The target is a bacterial RidA family protein.

Target sequence (residues cited without a prefix): MKRQSVYTGKPVEKKYQYAPGVVARKAGLLFVAGQAGWDENGDIVGVGDPTAQARQAFENLKAVLERAGASLADVVKETEYVTDLALYRDIARVRKDYFPDNFPAATLVEVKGLFKKGQVFEIEAIAVVE

Starting antibody Fv (heavy chain H: and light chain L:, each numbered sequentially): VH: EVQLVESGGGVVQPGRSLRLSCAASGFTFSDNHMHWVRQAPGKGPEWVAVIIAKSGRTHSADSVKGRFTISRDNSFNTLYLQMNSLGPEDTAVYYCARETNISSGNNIIAVIDFWGQGTLVTVSS VL: QSVLTQPPSVSGAPGQRVTISCTGSSSNNGIIYFVHWYQQLPGRAPKLLIFDNNKRPSGVPDRFSGSKSGTSASLAITGLQTEDEAYYYCQSDGSKDFEDVFGGGTKVTVL

Here is the predicted structure of the unmutated complex.
Amino acid sequence: MKRQSVYTGKPVEKKYQYAPGVVARKAGLLFVAGQAGWDENGDIVGVGDPTAQARQAFENLKAVLERAGASLADVVKETEYVTDLALYRDIARVRKDYFPDNFPAATLVEVKGLFKKGQVFEIEAIAVVE
Amino acid sequence: EVQLVESGGGVVQPGRSLRLSCAASGFTFSDNHMHWVRQAPGKGPEWVAVIIAKSGRTHSADSVKGRFTISRDNSFNTLYLQMNSLGPEDTAVYYCARETNISSGNNIIAVIDFWGQGTLVTVSS
Amino acid sequence: QSVLTQPPSVSGAPGQRVTISCTGSSSNNGIIYFVHWYQQLPGRAPKLLIFDNNKRPSGVPDRFSGSKSGTSASLAITGLQTEDEAYYYCQSDGSKDFEDVFGGGTKVTVL
């Protein structure tokens, strides 16, 4: 197949019309949809706690990668969306725990808002897969 | 041919520990997420834990969290389950199980496609 | 406790058709994308029978078939044979990462 979808099975993945991951087979690339810091039902974890929210988003990213047979070490590009650049220091600390070396190409941007009330962080990624 | 051979089961008293082993052969063990699944007498299977290929991250059922630890040794193609603080509710046949990614139409599907024959753990006084 | 509900037993005569339902809960844990089915002969380990709702692994006879609609799935056995007497379990993803959820099982009795 030229492209294939990857699901973790969490209920939130059925709430909205998207695939958590899509593999472009010939290119050997996995595209991971934006991961919010939310639980399996789509409720934001750690409202008012940007560090907890970011950690949950990275854990959700890991789950999609692992379902596709990949890991964080396979990520070549990541994009982080924040609602306030004052959060940068907190976000950078979390990022270090998940990307400690072999850094992906990275983007961080401030946006006017994110999808869920209380959401301050979102991350998307592109990884290599075999 | 794929083989998964569990060992280490037996009869133990409540509160004691046991370590199960699963010897794998016939496939590239390090490529697969590996599971433990247990089945109490007369009951359906109950998922216990998984260890992720490559990263070694683990997930476990709430019923065993903090008591059971799944681990693997890719050099010896062996999966382990360390079971601490055993109680009567842990009495079951414990199966080692392989997860495989299967290309299925427009999806990549993770499925448990092979189970060992199991090893019986009985917790009784 | 299982979030996948199966009838405890079904029975049929040789040559007949039997079906086994597997229903997910309406709770957050009851969402089913992919249902797999396992056959467990007495004293044996479960064996993969159907994966991805309706697909058969190599070596599984075509008298075994699966289907899914919403949070419900069904396994059908046509041309029932005495060797089909076994327990059958459905399985789906749980609500948490890498969690697997099994049905309580259905005993198929061949009369």

All structures, and all reported gains, losses and neutral effects, are computational estimates rather than measurements.

## Mutant 1: H:Ala110Glu

Put simply, H:Ala110Glu is predicted to make this binder stick far less tightly than the starting design, the initial baseline. In CDR-H3, H:Ala110 rests against the target's Arg67, but with glutamate the complex cannot be modelled reliably. An acid beside an arginine looks attractive, yet Arg67 already pairs with H:Glu99 and L:Asp93, so another carboxylate may crowd the site or repel its neighbours.

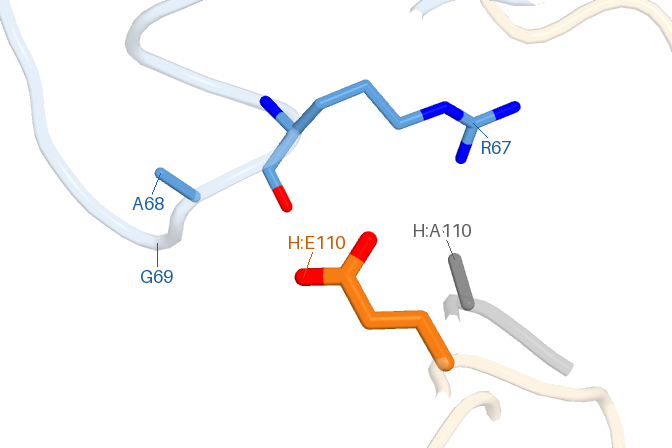
H:Ala110Glu is overlaid on the baseline pose near Arg67, Ala68 and Gly69, with the old side chain gray, the new one orange and target residues blue. Each close-up shows one of several predicted models, with close polar atoms joined by dashes; only those that persist from model to model count as bonds in the text.

## Mutant 2: L:Gly94Ser/L:Asp97Phe

The L:Gly94Ser/L:Asp97Phe mutant, set against the baseline, is expected to bind far more weakly. In the baseline's CDR-L3, L:Gly94 grazes Gly9, while L:Asp97 forms a salt bridge with Lys10 and lies against Ala63. The mutant has no dependable placement. Phenylalanine cannot supply the charge pair and serine may restrict the loop, though their effects cannot be separated.

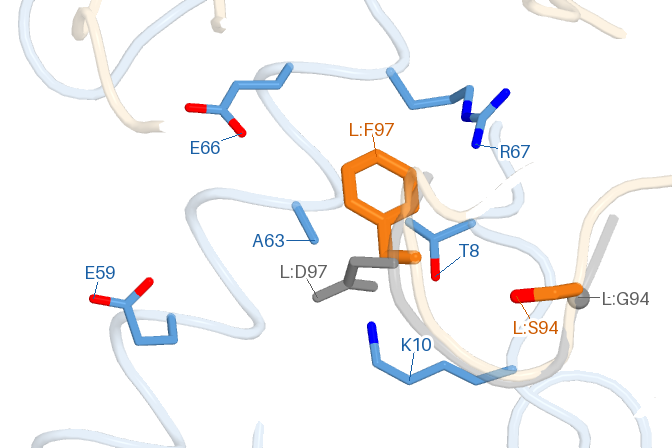
L:Gly94Ser/L:Asp97Phe is shown with Thr8, Lys10, Ala63 and Arg67.

## Mutant 3: H:Ile52Arg/H:Asn107Thr

Our model suggests that H:Ile52Arg/H:Asn107Thr severely hinders recognition of the target. H:Ile52 of CDR-H2 leans on Glu66, and H:Asn107 of CDR-H3 hydrogen-bonds to Gln4 through its backbone. After the changes, the binding mode is uncertain. Arginine may be too long for the isoleucine's space, or branched threonine may distort the loop.

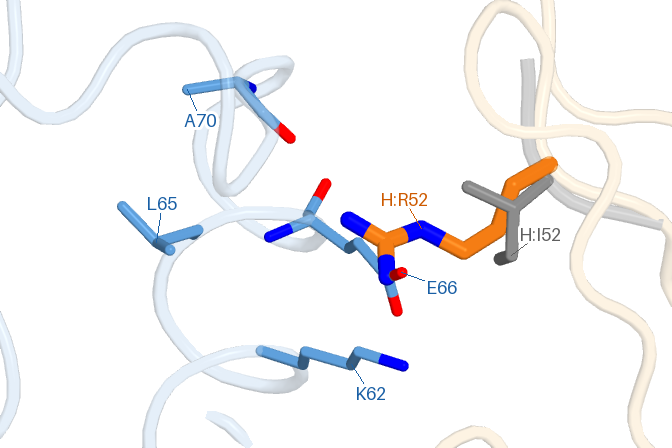
H:Ile52Arg is overlaid on the baseline pose beside Lys62, Leu65, Glu66 and Ala70.

## Mutant 4: L:Tyr33Phe/L:Gly94Asp

Here L:Tyr33Phe/L:Gly94Asp is examined, and predicted binding is greatly diminished by it. L:Tyr33 of CDR-L1 contacts Tyr7, Gly9, Glu13 and Lys14, and hydrogen-bonds to the backbone of the last two. Phenylalanine lacks its hydroxyl, while aspartate adds bulk and charge where L:Gly94 skims Gly9. Either could explain why no trustworthy complex emerges.

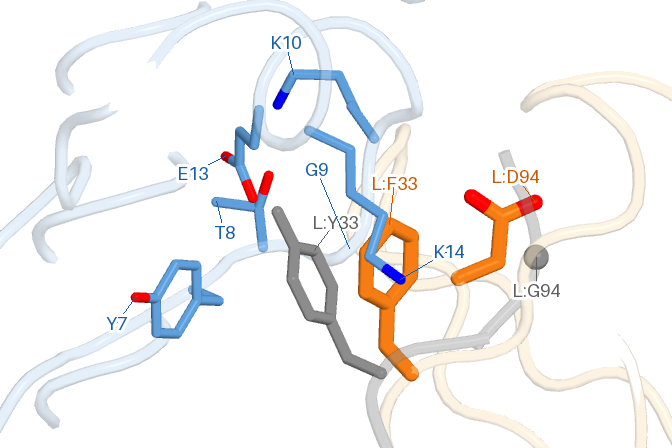
L:Tyr33Phe/L:Gly94Asp is overlaid on the baseline pose along the target segment from Tyr7 to Lys14.

## Mutant 5: H:Asn101Leu

The short version for H:Asn101Leu is that better binding is predicted. Both the old and new CDR-H3 side chains only brush Arg67, Ala68 and Gly69, while L:Tyr33 loses its contacts with Gly9 and Glu13. The contacts therefore do not explain the gain, although a nonpolar residue may be easier to shield from water here. This mutant becomes the baseline.

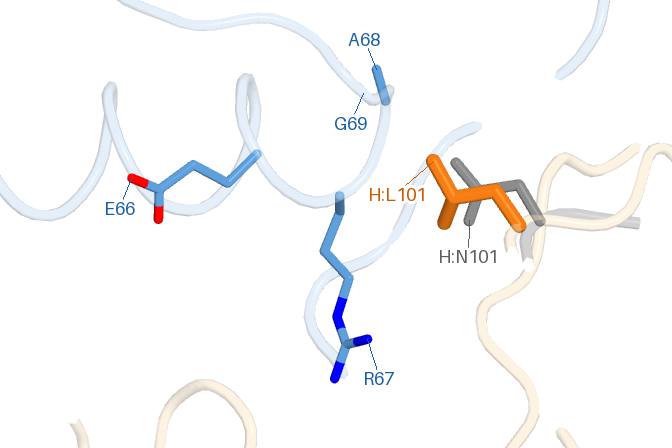
H:Asn101Leu is shown beside Glu66, Arg67, Ala68 and Gly69.

## Mutant 6: L:Ile32Tyr/L:Asp93Leu

The L:Ile32Tyr/L:Asp93Leu change helps predicted binding. L:Ile32 has no persistent contact, whereas tyrosine reaches Lys14, whose long aliphatic stem suits an aromatic ring. L:Asn29 also meets Lys14, and L:Tyr33 gains a hydrogen bond to its backbone. In CDR-L3, L:Leu93 keeps the contact with Gly9 but gives up the salt bridge to Arg67.

Elsewhere, H:Ala110 loses touch with Arg67, L:Phe34 with Tyr7, and L:Asp97 fits less closely against Lys10. A better hold around Lys14 may outweigh these losses, but neither change is tested alone. Both enter the baseline.

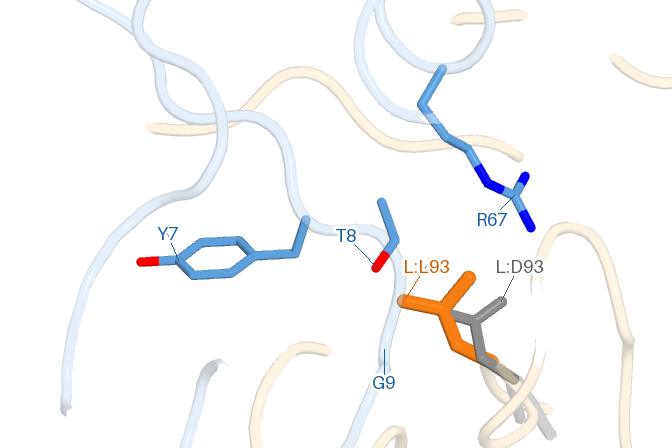
L:Asp93Leu is shown with Tyr7, Thr8, Gly9 and Arg67.

## Mutant 7: L:Tyr33Arg/L:Asp97Lys

Put simply, L:Tyr33Arg/L:Asp97Lys is predicted to make the binder hold the target far less tightly. L:Arg33 retains Tyr7 but loses Gly9 and the hydrogen bond to Lys14, and L:Lys97 abandons Lys10 and Ala63. L:Asn29 also leaves Lys14, and L:Lys96 leaves Glu40. Both changes bring positive charge toward target lysines, so repulsion is a plausible cause.

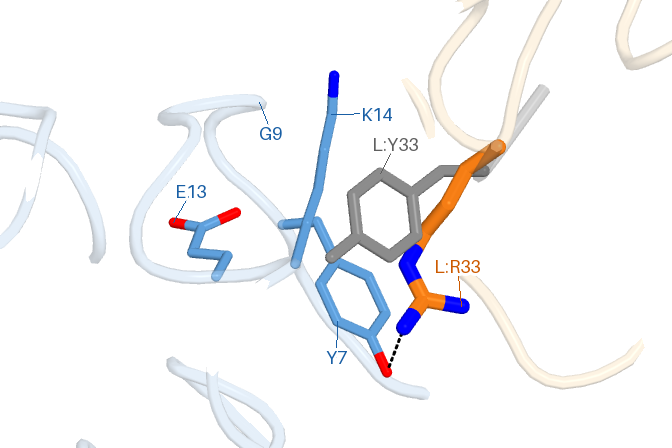
L:Tyr33Arg is shown with Tyr7, Gly9, Glu13 and Lys14.

## Mutant 8: H:Ser55Gly/L:Lys96Arg

For H:Ser55Gly/L:Lys96Arg versus the baseline, the computed binding is about the same. Glycine removes the faint contact of H:Ser55 with Glu66, while arginine turns the CDR-L3 contact with Glu40 into a salt bridge. The effects may cancel, or both may be small, as is common for exposed contacts. Neither change is kept.

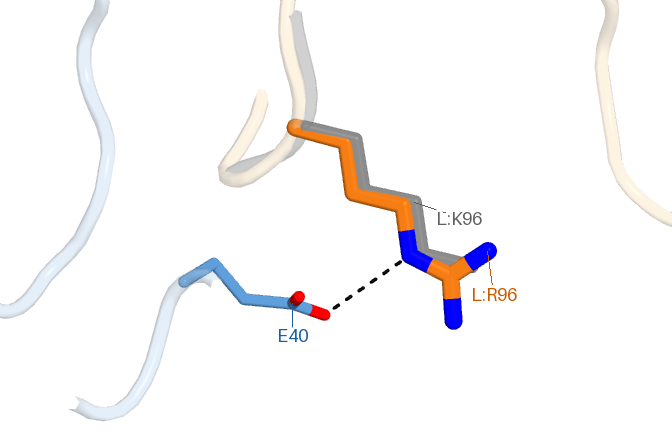
L:Lys96Arg is shown beside Glu40.

## Mutant 9: L:Asn29Asp

Our model suggests that L:Asn29Asp has little effect on recognition of the target. The similarly shaped aspartate in CDR-L1 lies against Lys14 just as asparagine does. No salt bridge forms, which may be why the complementary charge brings no benefit. The baseline keeps asparagine.

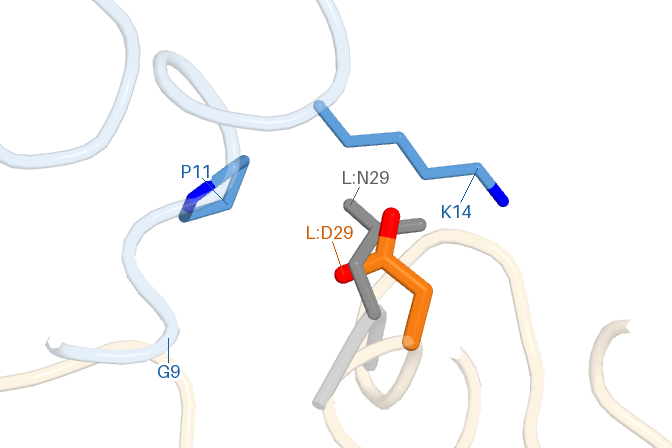
L:Asn29Asp is shown with Gly9, Pro11 and Lys14.

## Mutant 10: H:Arg57Tyr

Here the change is H:Arg57Tyr, and modelled binding is sharply diminished by it. From CDR-H2, H:Arg57 bridges Glu59 and Glu66 on a target helix and lies along Lys62, despite their like charges. With tyrosine, the antibody finds no reliable position. This single change suggests that the acidic pair needs a positive partner, which a neutral ring cannot provide.

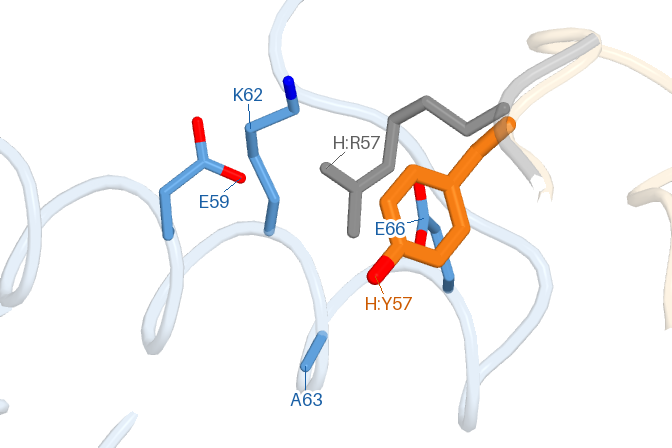
H:Arg57Tyr is overlaid on the baseline pose near Glu59, Lys62, Ala63 and Glu66.

## Mutant 11: H:Arg57Phe/H:Ile108Arg

In short, H:Arg57Phe/H:Ile108Arg is expected to give much worse binding. Phenylalanine again removes the charge facing Glu59 and Glu66. H:Ile108 of CDR-H3 normally nestles against Gln4, Val6 and Val23 and pairs its backbone with Ser5, a largely nonpolar site ill suited to arginine. The complex is unresolved, but because losing H:Arg57 could suffice, the cost at H:108 remains uncertain.

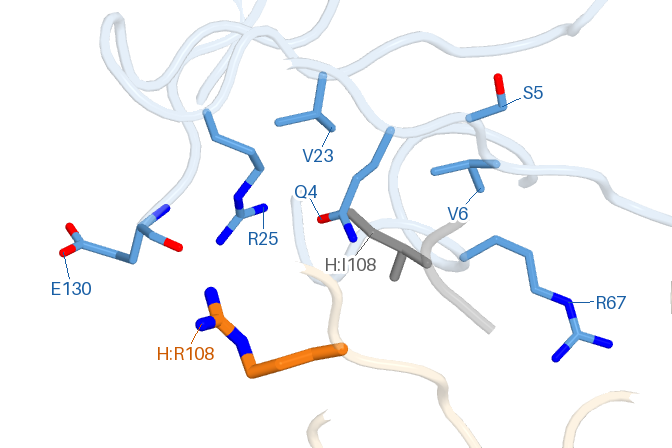
H:Ile108Arg is overlaid on the baseline pose near Gln4, Ser5, Val6, Val23 and Arg25.

## Mutant 12: L:Tyr33Phe/L:Asp97Leu

The L:Tyr33Phe/L:Asp97Leu change hurts predicted binding. L:Phe33 covers Tyr7, Gly9, Glu13 and Lys14 but makes no hydrogen bond to the Lys14 backbone. L:Leu97 touches Lys10 and Ala63 without a salt bridge, and L:Lys96 loses Glu40. Nonpolar contact apparently does not replace the polar interactions. The complex does persist with L:Phe33, which casts suspicion on L:Gly94Asp in mutant 4, although the baselines differ.

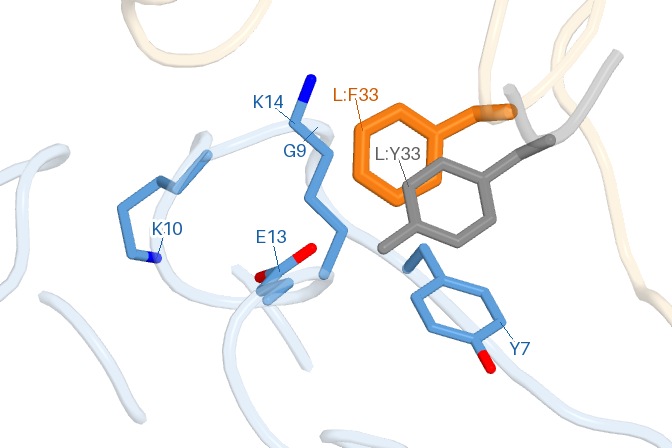
L:Tyr33Phe is shown with Tyr7, Gly9, Lys10, Glu13 and Lys14.

## Mutant 13: H:Asn107Pro/L:Asp100Gln's position tested with threonine

Put simply, H:Asn107Pro/L:Asp100Thr is predicted to loosen the binder's grip greatly. H:Asn107 hydrogen-bonds to Gln4 through its backbone, whereas L:Asp100 of CDR-L3 only grazes Arg67. The mutant cannot be placed with confidence. Proline lacks an amide hydrogen and constrains the backbone, making it the likelier cause, though it is not tested alone.

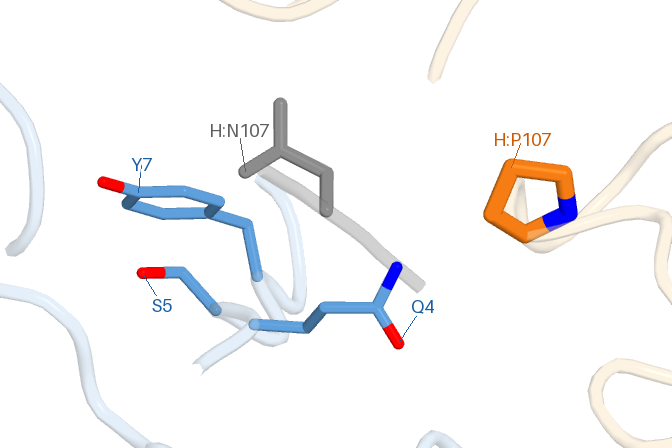
H:Asn107Pro is overlaid on the baseline pose beside Gln4, Ser5 and Tyr7.

## Mutant 14: H:Arg57Lys/L:Asp97Tyr

Comparing H:Arg57Lys/L:Asp97Tyr with the baseline, the mutant is computed to bind far more weakly. H:Lys57 stays near Lys62 and keeps the salt bridge to Glu59, but not to Glu66. L:Tyr97 retains Ala63 and hydrogen-bonds to Glu66, yet forfeits Lys10. Contacts of H:His33 with the Glu66 backbone, H:Leu101 with Ala68 and L:Lys96 with Glu40 also disappear. Arginine's broad guanidinium group may span the glutamates as lysine cannot, though the loss at Lys10 could matter as much.

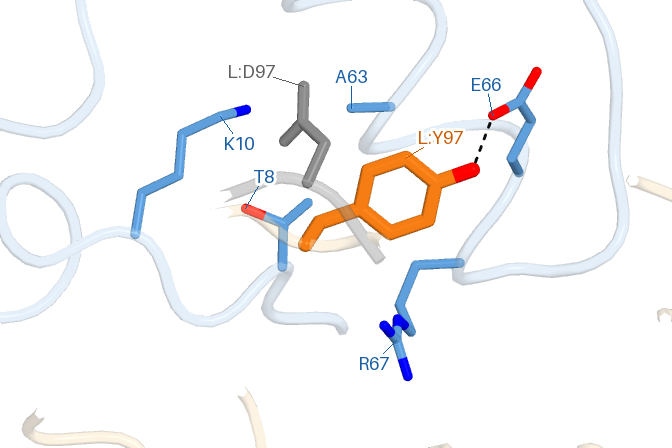
L:Asp97Tyr is shown with Lys10, Ala63, Glu66 and Arg67.

## Mutant 15: H:Ser55Thr/L:Asp100Gln

Our model suggests that H:Ser55Thr/L:Asp100Gln enhances recognition of the target. In CDR-H2, threonine keeps serine's light contact with Glu66 and also brushes Ser71. Glutamine, like the aspartate before it, only skims Arg67. Such marginal contacts neither explain the gain nor show which change produces it. Both are carried into the baseline.

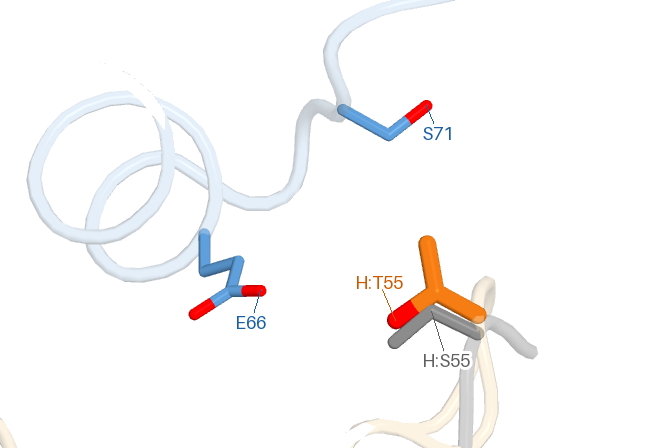
H:Ser55Thr is shown beside Glu66 and Ser71.

## Mutant 16: H:Glu99Trp/H:Ser103Thr

Here H:Glu99Trp/H:Ser103Thr is examined, and predicted binding is strongly diminished by it. In CDR-H3, tryptophan replaces the salt bridge to Arg67 with simple contact, and threonine touches Gln4 without serine's hydrogen bond. The backbones of H:Gly105 and H:Asn107 also release Gln4, and H:His33 loses its bond to Glu66. New contacts of H:Leu101 with Arg67, L:Tyr33 with Gly9 and L:Phe98 with Ala63 apparently cannot compensate for the disrupted polar network.

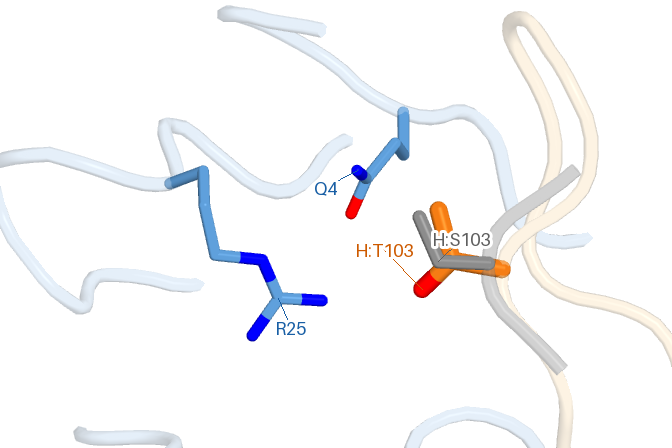
H:Ser103Thr is shown with Gln4 and Arg25.

## The resulting design

The best design overall is mutant 15, which carries H:Ser55Thr/H:Asn101Leu/L:Ile32Tyr/L:Asp93Leu/L:Asp100Gln. It is predicted to bind far better than the starting antibody, through a confidently modelled interface.

Final sequence: VH: EVQLVESGGGVVQPGRSLRLSCAASGFTFSDNHMHWVRQAPGKGPEWVAVIIAKTGRTHSADSVKGRFTISRDNSFNTLYLQMNSLGPEDTAVYYCARETLISSGNNIIAVIDFWGQGTLVTVSS VL: QSVLTQPPSVSGAPGQRVTISCTGSSSNNGIYYFVHWYQQLPGRAPKLLIFDNNKRPSGVPDRFSGSKSGTSASLAITGLQTEDEAYYYCQSLGSKDFEQVFGGGTKVTVL

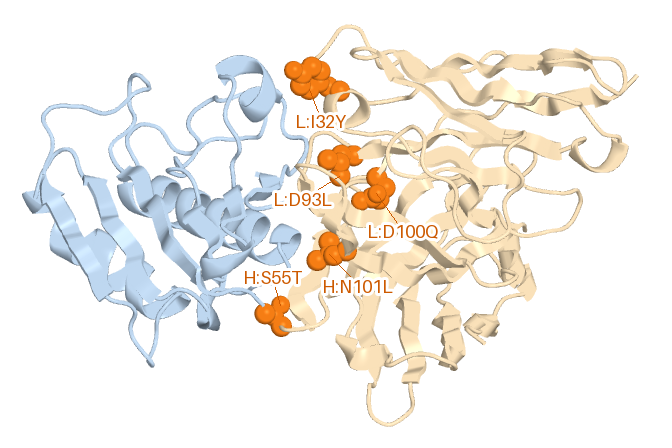
The final complex shows the target in pale blue and the binder in pale orange, with side chains that differ from the start as orange spheres.

On the helix running from Glu59 to Arg67, the predictions favor matched charges: arginine at H:57 for Glu59 and Glu66, and glutamate at H:99 for Arg67. H:His33, H:Ile52, H:His59 and L:Phe98 surround Glu66, and H:Lys54 reaches the Gly69 backbone and Asp74. Along the strand from Gln4 to Val6, they favor the existing CDR-H3 backbone hydrogen bonds, a serine at H:103 and a nonpolar H:Ile108. From Tyr7 to Lys14, they favor tyrosines at L:32 and L:33, leucine at L:93 against Gly9, and aspartate at L:97 for Lys10. Most of these preferences rest on paired changes or retained contacts.

The predicted gains all involve peripheral positions or the apparently dispensable salt bridge of L:Asp93. The predictions argue against an acid at H:110 and a neutral ring at H:57. Less directly, they disfavor replacing L:Gly94 or H:Asn107, placing arginine at H:52 or H:108, bringing positive charge toward Lys10 and Lys14, and trading the polar interactions of H:Glu99, L:Tyr33 or L:Asp97 for nonpolar contact.